# A minibinder against Methanocaldococcus jannaschii cytidylate kinase

## The starting design

The starting design was a helical minibinder of 78 residues, directed against cytidylate kinase from Methanocaldococcus jannaschii.

Target sequence: MIITIGGLPGTGTTTIAKMIAEKYNLRHVCAGFIFREMAKEMGMDLQEFSKYAEQHKEIDEEIDRRQVEIAKQGNVVLEGRLAAWMLLKNGIKPDLTIWFKAPLEVRAERISKRENIDKDVALKKMIEREASEKKRYKEIYNIDLDDLSIYDLVIDTSKWDVEGVFNIVSSAIDNLKK

Starting binder sequence: MDPKEVLEDMQKEADALDKREYDEEALEDLGEEIYELRYFLSKFFTEEEKEEFYEVLKRYSKIYDKKEKEYLEKKAAQ

Predicted structure:
Amino acid sequence: MIITIGGLPGTGTTTIAKMIAEKYNLRHVCAGFIFREMAKEMGMDLQEFSKYAEQHKEIDEEIDRRQVEIAKQGNVVLEGRLAAWMLLKNGIKPDLTIWFKAPLEVRAERISKRENIDKDVALKKMIEREASEKKRYKEIYNIDLDDLSIYDLVIDTSKWDVEGVFNIVSSAIDNLKK
Amino acid sequence: MDPKEVLEDMQKEADALDKREYDEEALEDLGEEIYELRYFLSKFFTEEEKEEFYEVLKRYSKIYDKKEKEYLEKKAAQ
Repeated sequence: MIITIGGLPGTGTTTIAKMIAEKYNLRHVCAGFIFREMAKEMGMDLQEFSKYAEQHKEIDEEIDRRQVEIAKQGNVVLEGRLAAWMLLKNGIKPDLTIWFKAPLEVRAERISKRENIDKDVALKKMIEREASEKKRYKEIYNIDLDDLSIYDLVIDTSKWDVEGVFNIVSSAIDNLKK
Repeated sequence: MDPKEVLEDMQKEADALDKREYDEEALEDLGEEIYELRYFLSKFFTEEEKEEFYEVLKRYSKIYDKKEKEYLEKKAAQ
């Protein structure tokens, strides 16, 4: 079983990915975990390895390769904004691809509280940052983050609590055709 | 996209990240953010911008290492 969970920051992807991995006895994997594990393999803390990796471009290719190889073994929840795209571009079709979203205004309110800034300032900052990020992903990987066509499920996680989202995803998994 | 704007935003965010308390989920979220920022942003920077980017990334990575240590110490004390 190969499941991908991606989403915008603050949409609950990590929380749900872990709960699903535990319930279905799957390995939870994301690129940052592989990156941190590689740091440990080289005897570096994250500060040292981050600088090292910027000087050694092959580290990114190895992280991508490890994600693909782990997904090929199956029994995985692969978490990341590009997780589904990366697998599909490598000829791997996940059993379930999931995208989480939340309204920009809800996310801006979270930023407003976190940074103690006006909500309208946070909203403007979010719009600018998201437009910039989307442009980078298109330019580097030719991936349109607004293209949700590859996802089997798109869930607005502001509509439910964590348990509600978890139950929706669980129901989707339990009802997959065999 | 203007890489200088991204670097400015990252610098402002670093102060807020250092003031947060981290459970396991928040720590993993920070680790993923650091990876994504490094992975996607490093490819757009000129050599001059990369110097500033390295310093900002170093700030983030130092915060992560500090918070991970604090988290593990709390967990071991329980």

All structures and changes in binding described here were computed, and none was checked by experiment.

The binder's second helix lay across the target, with its Tyr35 against the target's Ala31, Gly32, Phe35 and Ile63. The following loop reached the target's Arg136, Ile140 and Tyr141, while the third helix ran along the target from Asp45 to Glu54. Each step was made on the best design so far, called the current lead.

## The second helix and its neighbours

D29R replaced a binder aspartate that had no steady contact with the target. The modelled interface improved, and this became the current lead. The arginine lay against the target's Arg114 despite their like charges, and the pose shifted. Added contact from the longer side chain may have helped, as may the repositioning.

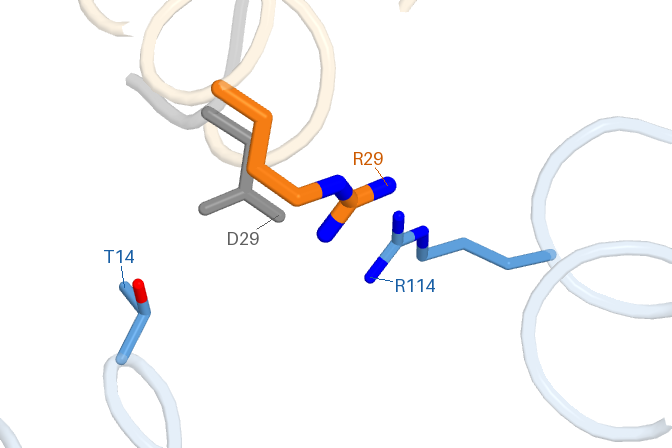
D29R near the target's Thr14 and Arg114, with the old side chain gray, the new one orange and target residues blue. Each close-up shows one of several predicted models, with close polar atoms joined by dashes; the text follows the consensus of the predictions, so the two can differ.

E25Q+R29A+Y35M changed the binder's Glu25, which grazed the target's Thr15 and Lys18, its Arg29 beside the target's Arg114, and its Tyr35 in the patch around the target's Phe35. The modelled interface deteriorated sharply, and no reliable pose emerged. Losing the aromatic ring from a largely nonpolar patch was a plausible cause, but the substitutions were not tested separately.

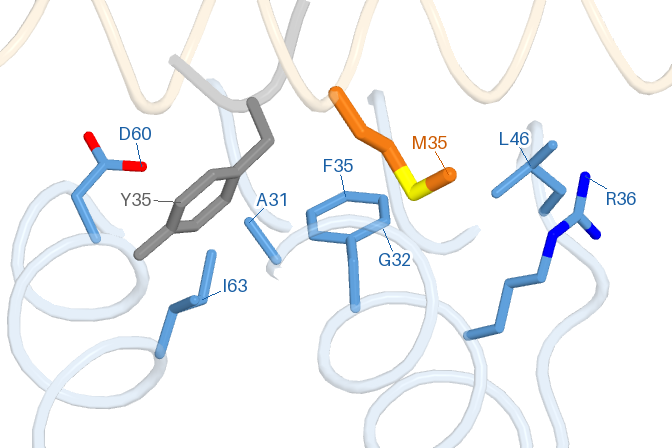
Y35M with the target's Ala31, Gly32, Phe35, Arg36, Leu46, Asp60 and Ile63.

F40Y added a hydroxyl to a binder loop residue that touched the target's Leu82 and Tyr137. The modelled interface was essentially unchanged, so phenylalanine stayed. Tyrosine kept the Tyr137 contact, exchanged Leu82 for Glu133 and formed a backbone hydrogen bond to the target's Arg136. The site appeared to accept either ring.

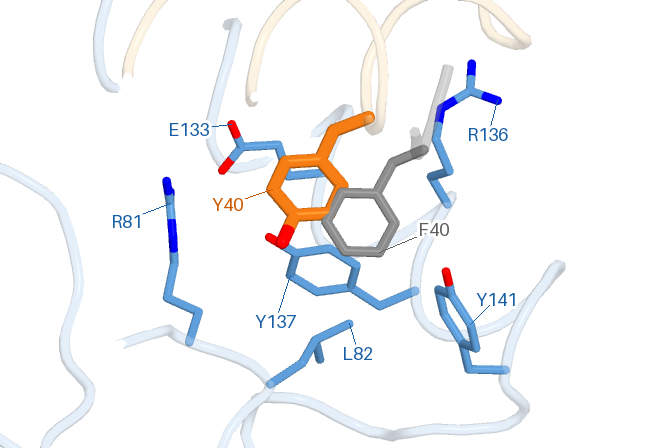
F40Y among the target's Arg81, Leu82, Glu133, Arg136, Tyr137 and Tyr141.

In D9N+E25Y+S61L, the binder's Asp9 had been near the target's Glu128, and its Glu25 had brushed Thr15 and Lys18. Its Ser61 had rested against the target's Leu46 and Gln47, hydrogen bonding to Ser50. A large deterioration of the modelled interface followed, leaving no dependable placement of the binder. Leucine cannot make the serine's hydrogen bond and may have crowded the site, though the other substitutions could also have been responsible.

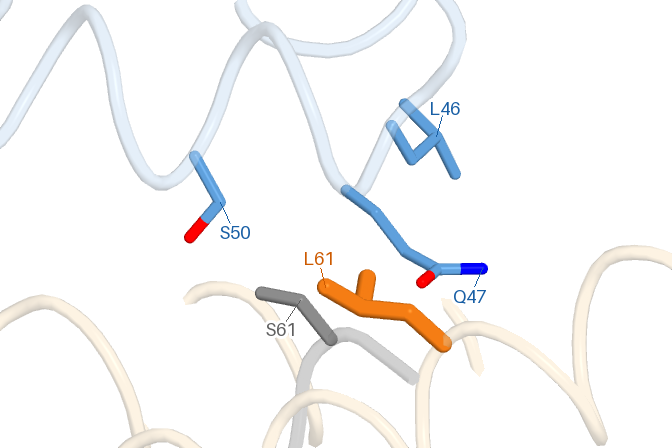
S61L beside the target's Leu46, Gln47 and Ser50.

E32K reversed the charge of a binder glutamate that touched the target's Cys30 and hydrogen bonded to the backbone of Gly32. The modelled interface deteriorated. Lysine formed a salt bridge with the target's Glu79 but gave up both earlier contacts. This suggested that an oxygen able to accept a hydrogen bond suited the position better.

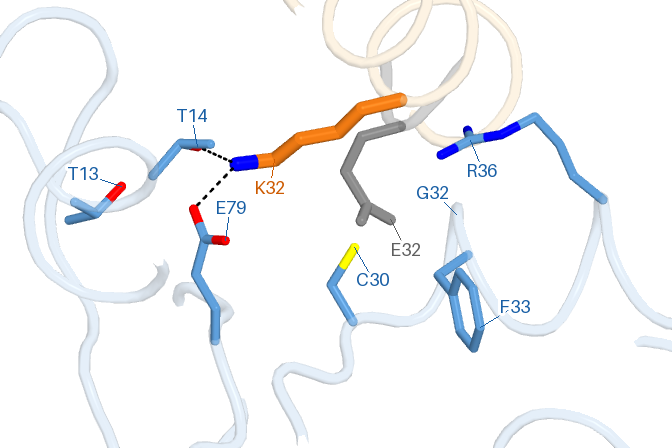
E32K with nearby target residues, including Cys30, Gly32, Arg36 and Glu79.

E25M+Y39R+S42P altered the binder's Glu25, at the fringe of the target's Thr15 and Lys18, and its Tyr39, then against the target's Asp60 and Tyr141. The binder's Ser42 had no steady partner. This time the modelled interface improved, and all three were carried forward.

Methionine settled against the target's Thr14 and Lys18. Arginine formed salt bridges with the target's Asp60 and Asp64 and a hydrogen bond to Tyr141, a good chemical match for an acidic patch. Proline made no steady contact, though it may have stiffened the loop. The step did not separate their contributions.

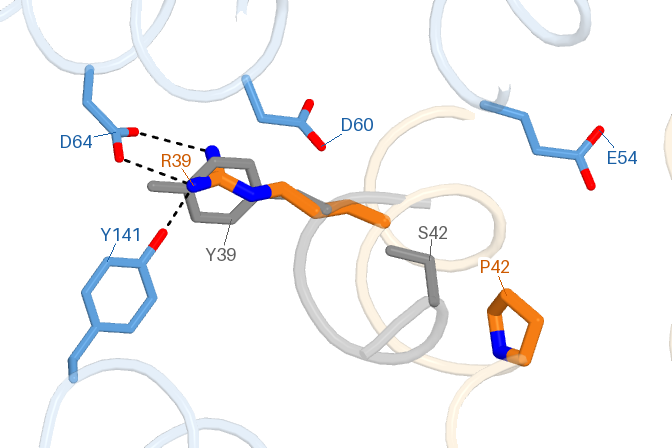
Y39R+S42P with the target's Glu54, Asp60, Asp64 and Tyr141.

## The loop and the flanking helices

K43D put an acid in place of a binder lysine that leaned on the target's Ile140. The modelled interface improved, giving a new lead. Aspartate formed a salt bridge with the target's Arg136. With the target's Lys135 also nearby, a negative charge probably suited this surface better than a positive one.

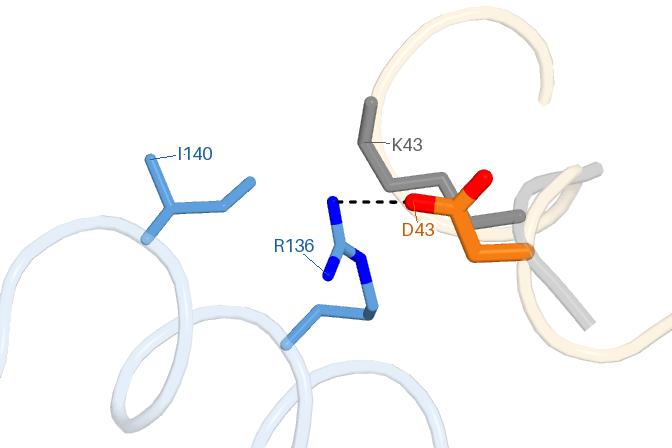
K43D beside the target's Arg136 and Ile140.

E28Q+R29D+F40L involved the binder's Glu28, salt-bridged to the target's Lys18, and its Arg29, against the target's Arg114. It also replaced the binder's Phe40, by now nestled among the target's Leu82, Arg136, Tyr137, Ile140 and Tyr141. The result was a deterioration of the modelled interface. The new glutamine and aspartate made only glancing contacts, while leucine sat by the target's Ser132, Glu133 and Arg136, away from the hydrophobic residues. Any of these losses could have mattered.

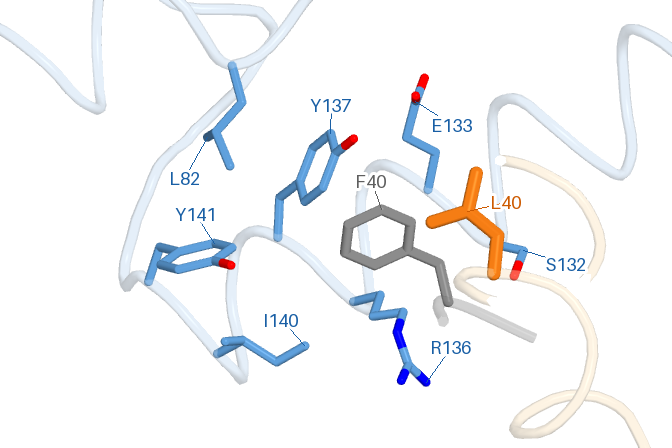
F40L with the target's Leu82, Ser132, Glu133, Arg136, Tyr137, Ile140 and Tyr141.

K58Y, in the binder's third helix, replaced a lysine that touched the target's Gln47. It improved the modelled interface and was kept. Tyrosine lay along the target's Ser50 and Lys51 and hydrogen bonded to Glu54. The ring likely covered this helix surface better, and it removed a positive charge near the target's Lys51.

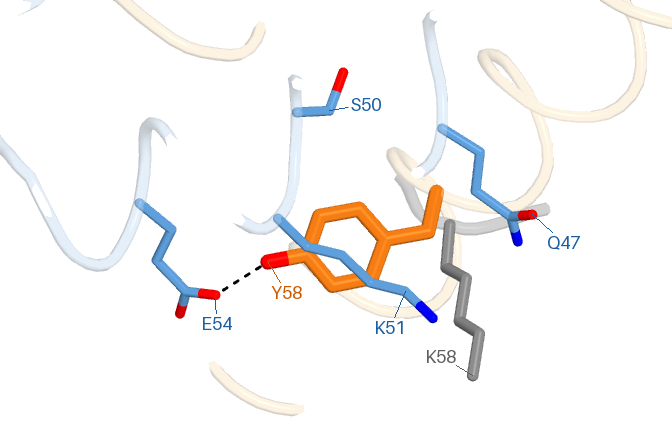
K58Y with the target's Gln47, Ser50, Lys51 and Glu54.

R39A truncated the binder arginine that engaged the target's Asp60, Asp64 and Tyr141. The modelled interface deteriorated. Alanine made only a backbone hydrogen bond to the target's Arg136. Because this substitution came alone, it supported a real contribution from the arginine side chain in the earlier triple substitution.

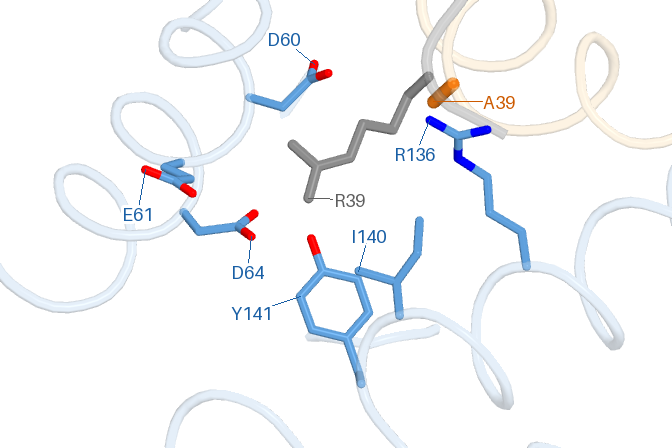
R39A with target residues including Asp60, Asp64, Arg136 and Tyr141.

## Polar contacts around the target's Arg36 and Lys135

E28D+E32N+E51K changed three binder glutamates. Glu28 paired with the target's Lys18, and Glu51 had no steady contact. Glu32 touched the target's Cys30, hydrogen bonded to the Gly32 and Phe33 backbone, and formed a salt bridge with Arg36. The modelled interface improved, and the set joined the current lead.

Aspartate bridged the target's Lys18 and Arg36, asparagine hydrogen bonded to that same arginine, and the new lysine remained without a partner. The shorter side chains may have fitted better around the arginine, but no single substitution could be credited.

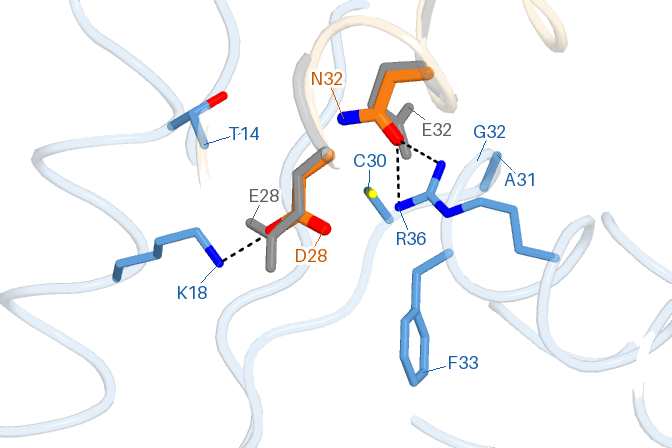
E28D+E32N with target residues including Lys18, Cys30, Gly32 and Arg36.

M25K+N32V+L41I replaced the binder's Met25, against the target's Thr14 and Lys18, its Asn32, bonded to the target's Arg36, and its Leu41, whose backbone bonded to the target's Arg136. The modelled interface deteriorated greatly. Isoleucine preserved the backbone bond, but lysine found no steady contact and valine only skimmed the surface. Repulsion from the target's Lys18 and the missing hydrogen bond to Arg36 were both possible causes.

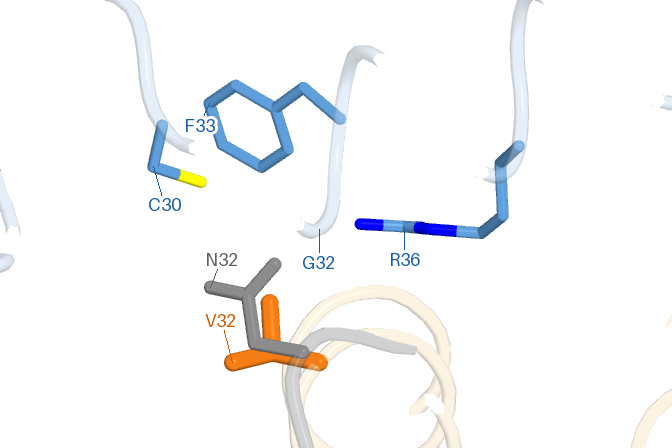
N32V beside the target's Cys30, Gly32, Phe33 and Arg36.

D43M removed the charge from a binder aspartate that now paired with the target's Lys135 and sat near Glu139. With this substitution the modelled interface deteriorated. Methionine touched the target's Arg136 but could not form a salt bridge. Together with the earlier lysine, it pointed to a preference for an acid here.

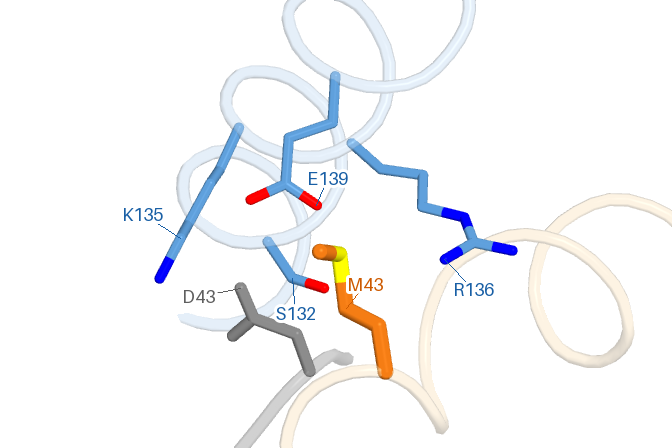
D43M with the target's Ser132, Lys135, Arg136 and Glu139.

## The target surface from Asp45 to Asp64

Y54A removed the binder ring that rested on the target's Glu54. The modelled interface deteriorated. Alanine scarcely reached the glutamate, so the tyrosine's bulk probably supplied useful contact even against a polar residue.

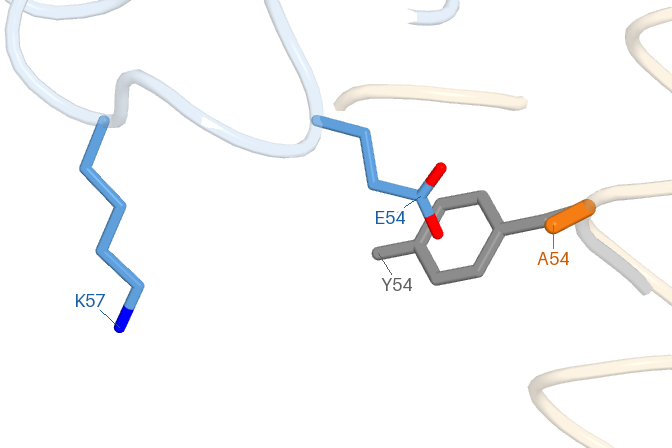
Y54A near the target's Glu54 and Lys57.

R39L placed leucine where the binder's arginine had a salt bridge to the target's Asp60, a hydrogen bond to Tyr141 and contact with Ile140. Here the modelled interface deteriorated. Like alanine, leucine made only a backbone hydrogen bond to the target's Arg136. Hydrophobic bulk apparently could not replace the arginine's reach and charge.

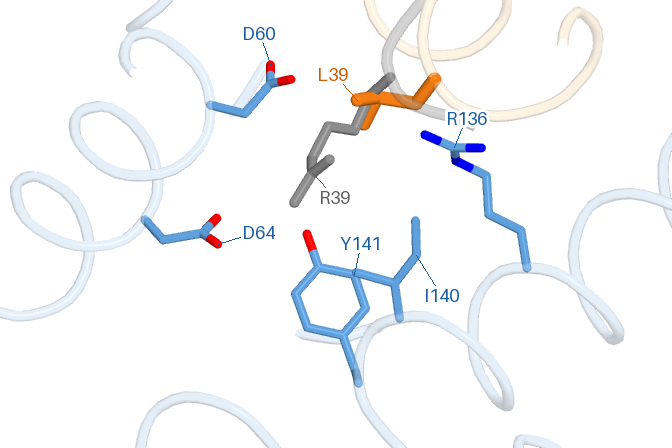
R39L with the target's Asp60, Asp64, Arg136, Ile140 and Tyr141.

S61T added a methyl group to the binder serine that touched the target's Leu46 and Gln47 and hydrogen bonded to Ser50. The modelled interface held about level, and serine was retained. Threonine kept the Leu46 and Gln47 contacts without the hydrogen bond. That bond therefore seemed dispensable, and its loss alone was unlikely to explain the earlier result with leucine.

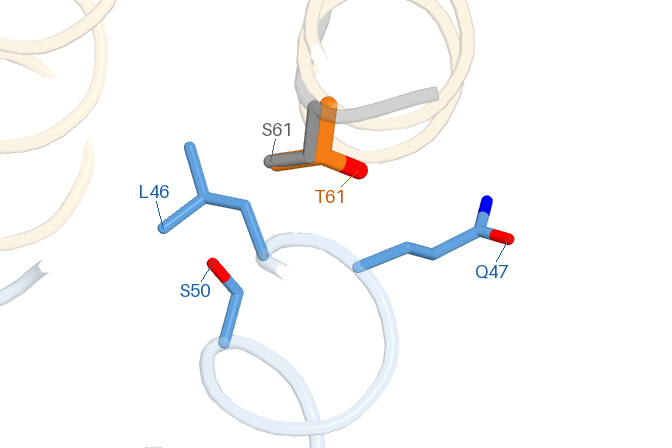
S61T beside the target's Leu46, Gln47 and Ser50.

M10E+E33D+D65Y changed the binder's Met10, in light contact with the target's Arg129, and its Glu33, salt-bridged to the target's Lys125 and Arg129. It also replaced the binder's Asp65, which lay by the target's Asp45 and accepted hydrogen bonds from the Leu46 and Gln47 backbone. The modelled interface deteriorated severely, and the binder could not be placed with confidence. Aspartate is well suited to capping exposed backbone amides at the start of a helix, a role tyrosine would fill poorly. Shortening the binder's Glu33 or charging its position 10 may also have contributed.

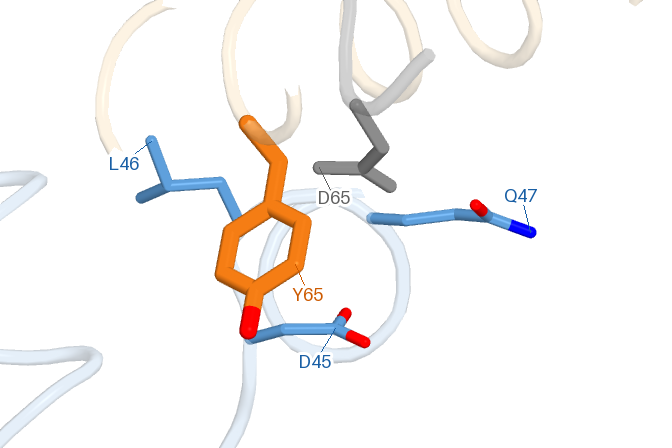
D65Y with the target's Asp45, Leu46 and Gln47.

## The whole interface

The best design overall was the lead produced by E28D+E32N+E51K. It carried E25M+E28D+D29R+E32N+Y39R+S42P+K43D+E51K+K58Y relative to the start. Its modelled interface was greatly improved and was predicted with confidence.

Final binder sequence: MDPKEVLEDMQKEADALDKREYDEMALDRLGNEIYELRRFLPDFFTEEEKKEFYEVLYRYSKIYDKKEKEYLEKKAAQ

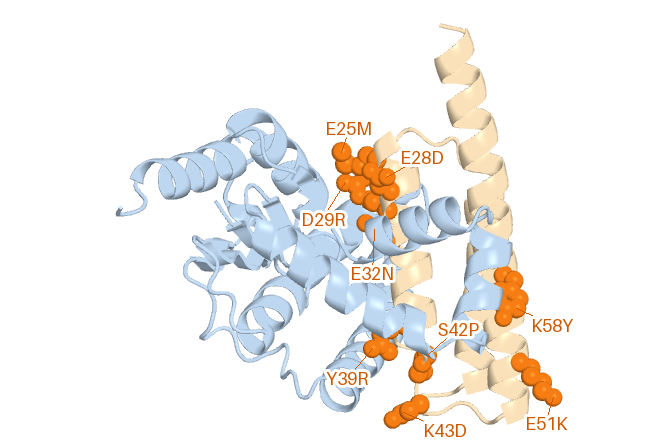
The final complex, with the target pale blue, the binder pale orange and side chains that differ from the start shown as orange spheres.

## What the target wants from a binder

The predictions most clearly favored arginine at binder position 39, facing the target's Asp60 and Tyr141, and an acid at position 43, facing the target's Lys135 and Arg136. They also favored tyrosines at binder positions 54 and 58 along the target helix bearing Glu54, and arginine over aspartate at position 29. Binder position 40 accepted phenylalanine or tyrosine, and position 61 accepted serine or threonine.

Evidence from combined substitutions was less certain. It favored the binder's Met25 against the target's Thr14 and Lys18, and its Asp28 and Asn32 around the target's Arg36. It also supported keeping the binder's Tyr35 in the nonpolar patch, Glu33 at its salt bridges and Asp65 at the target's backbone amides.

The predictions argued against lysine at binder position 32, lysine or methionine at 43, alanine or leucine at 39, and alanine at 54.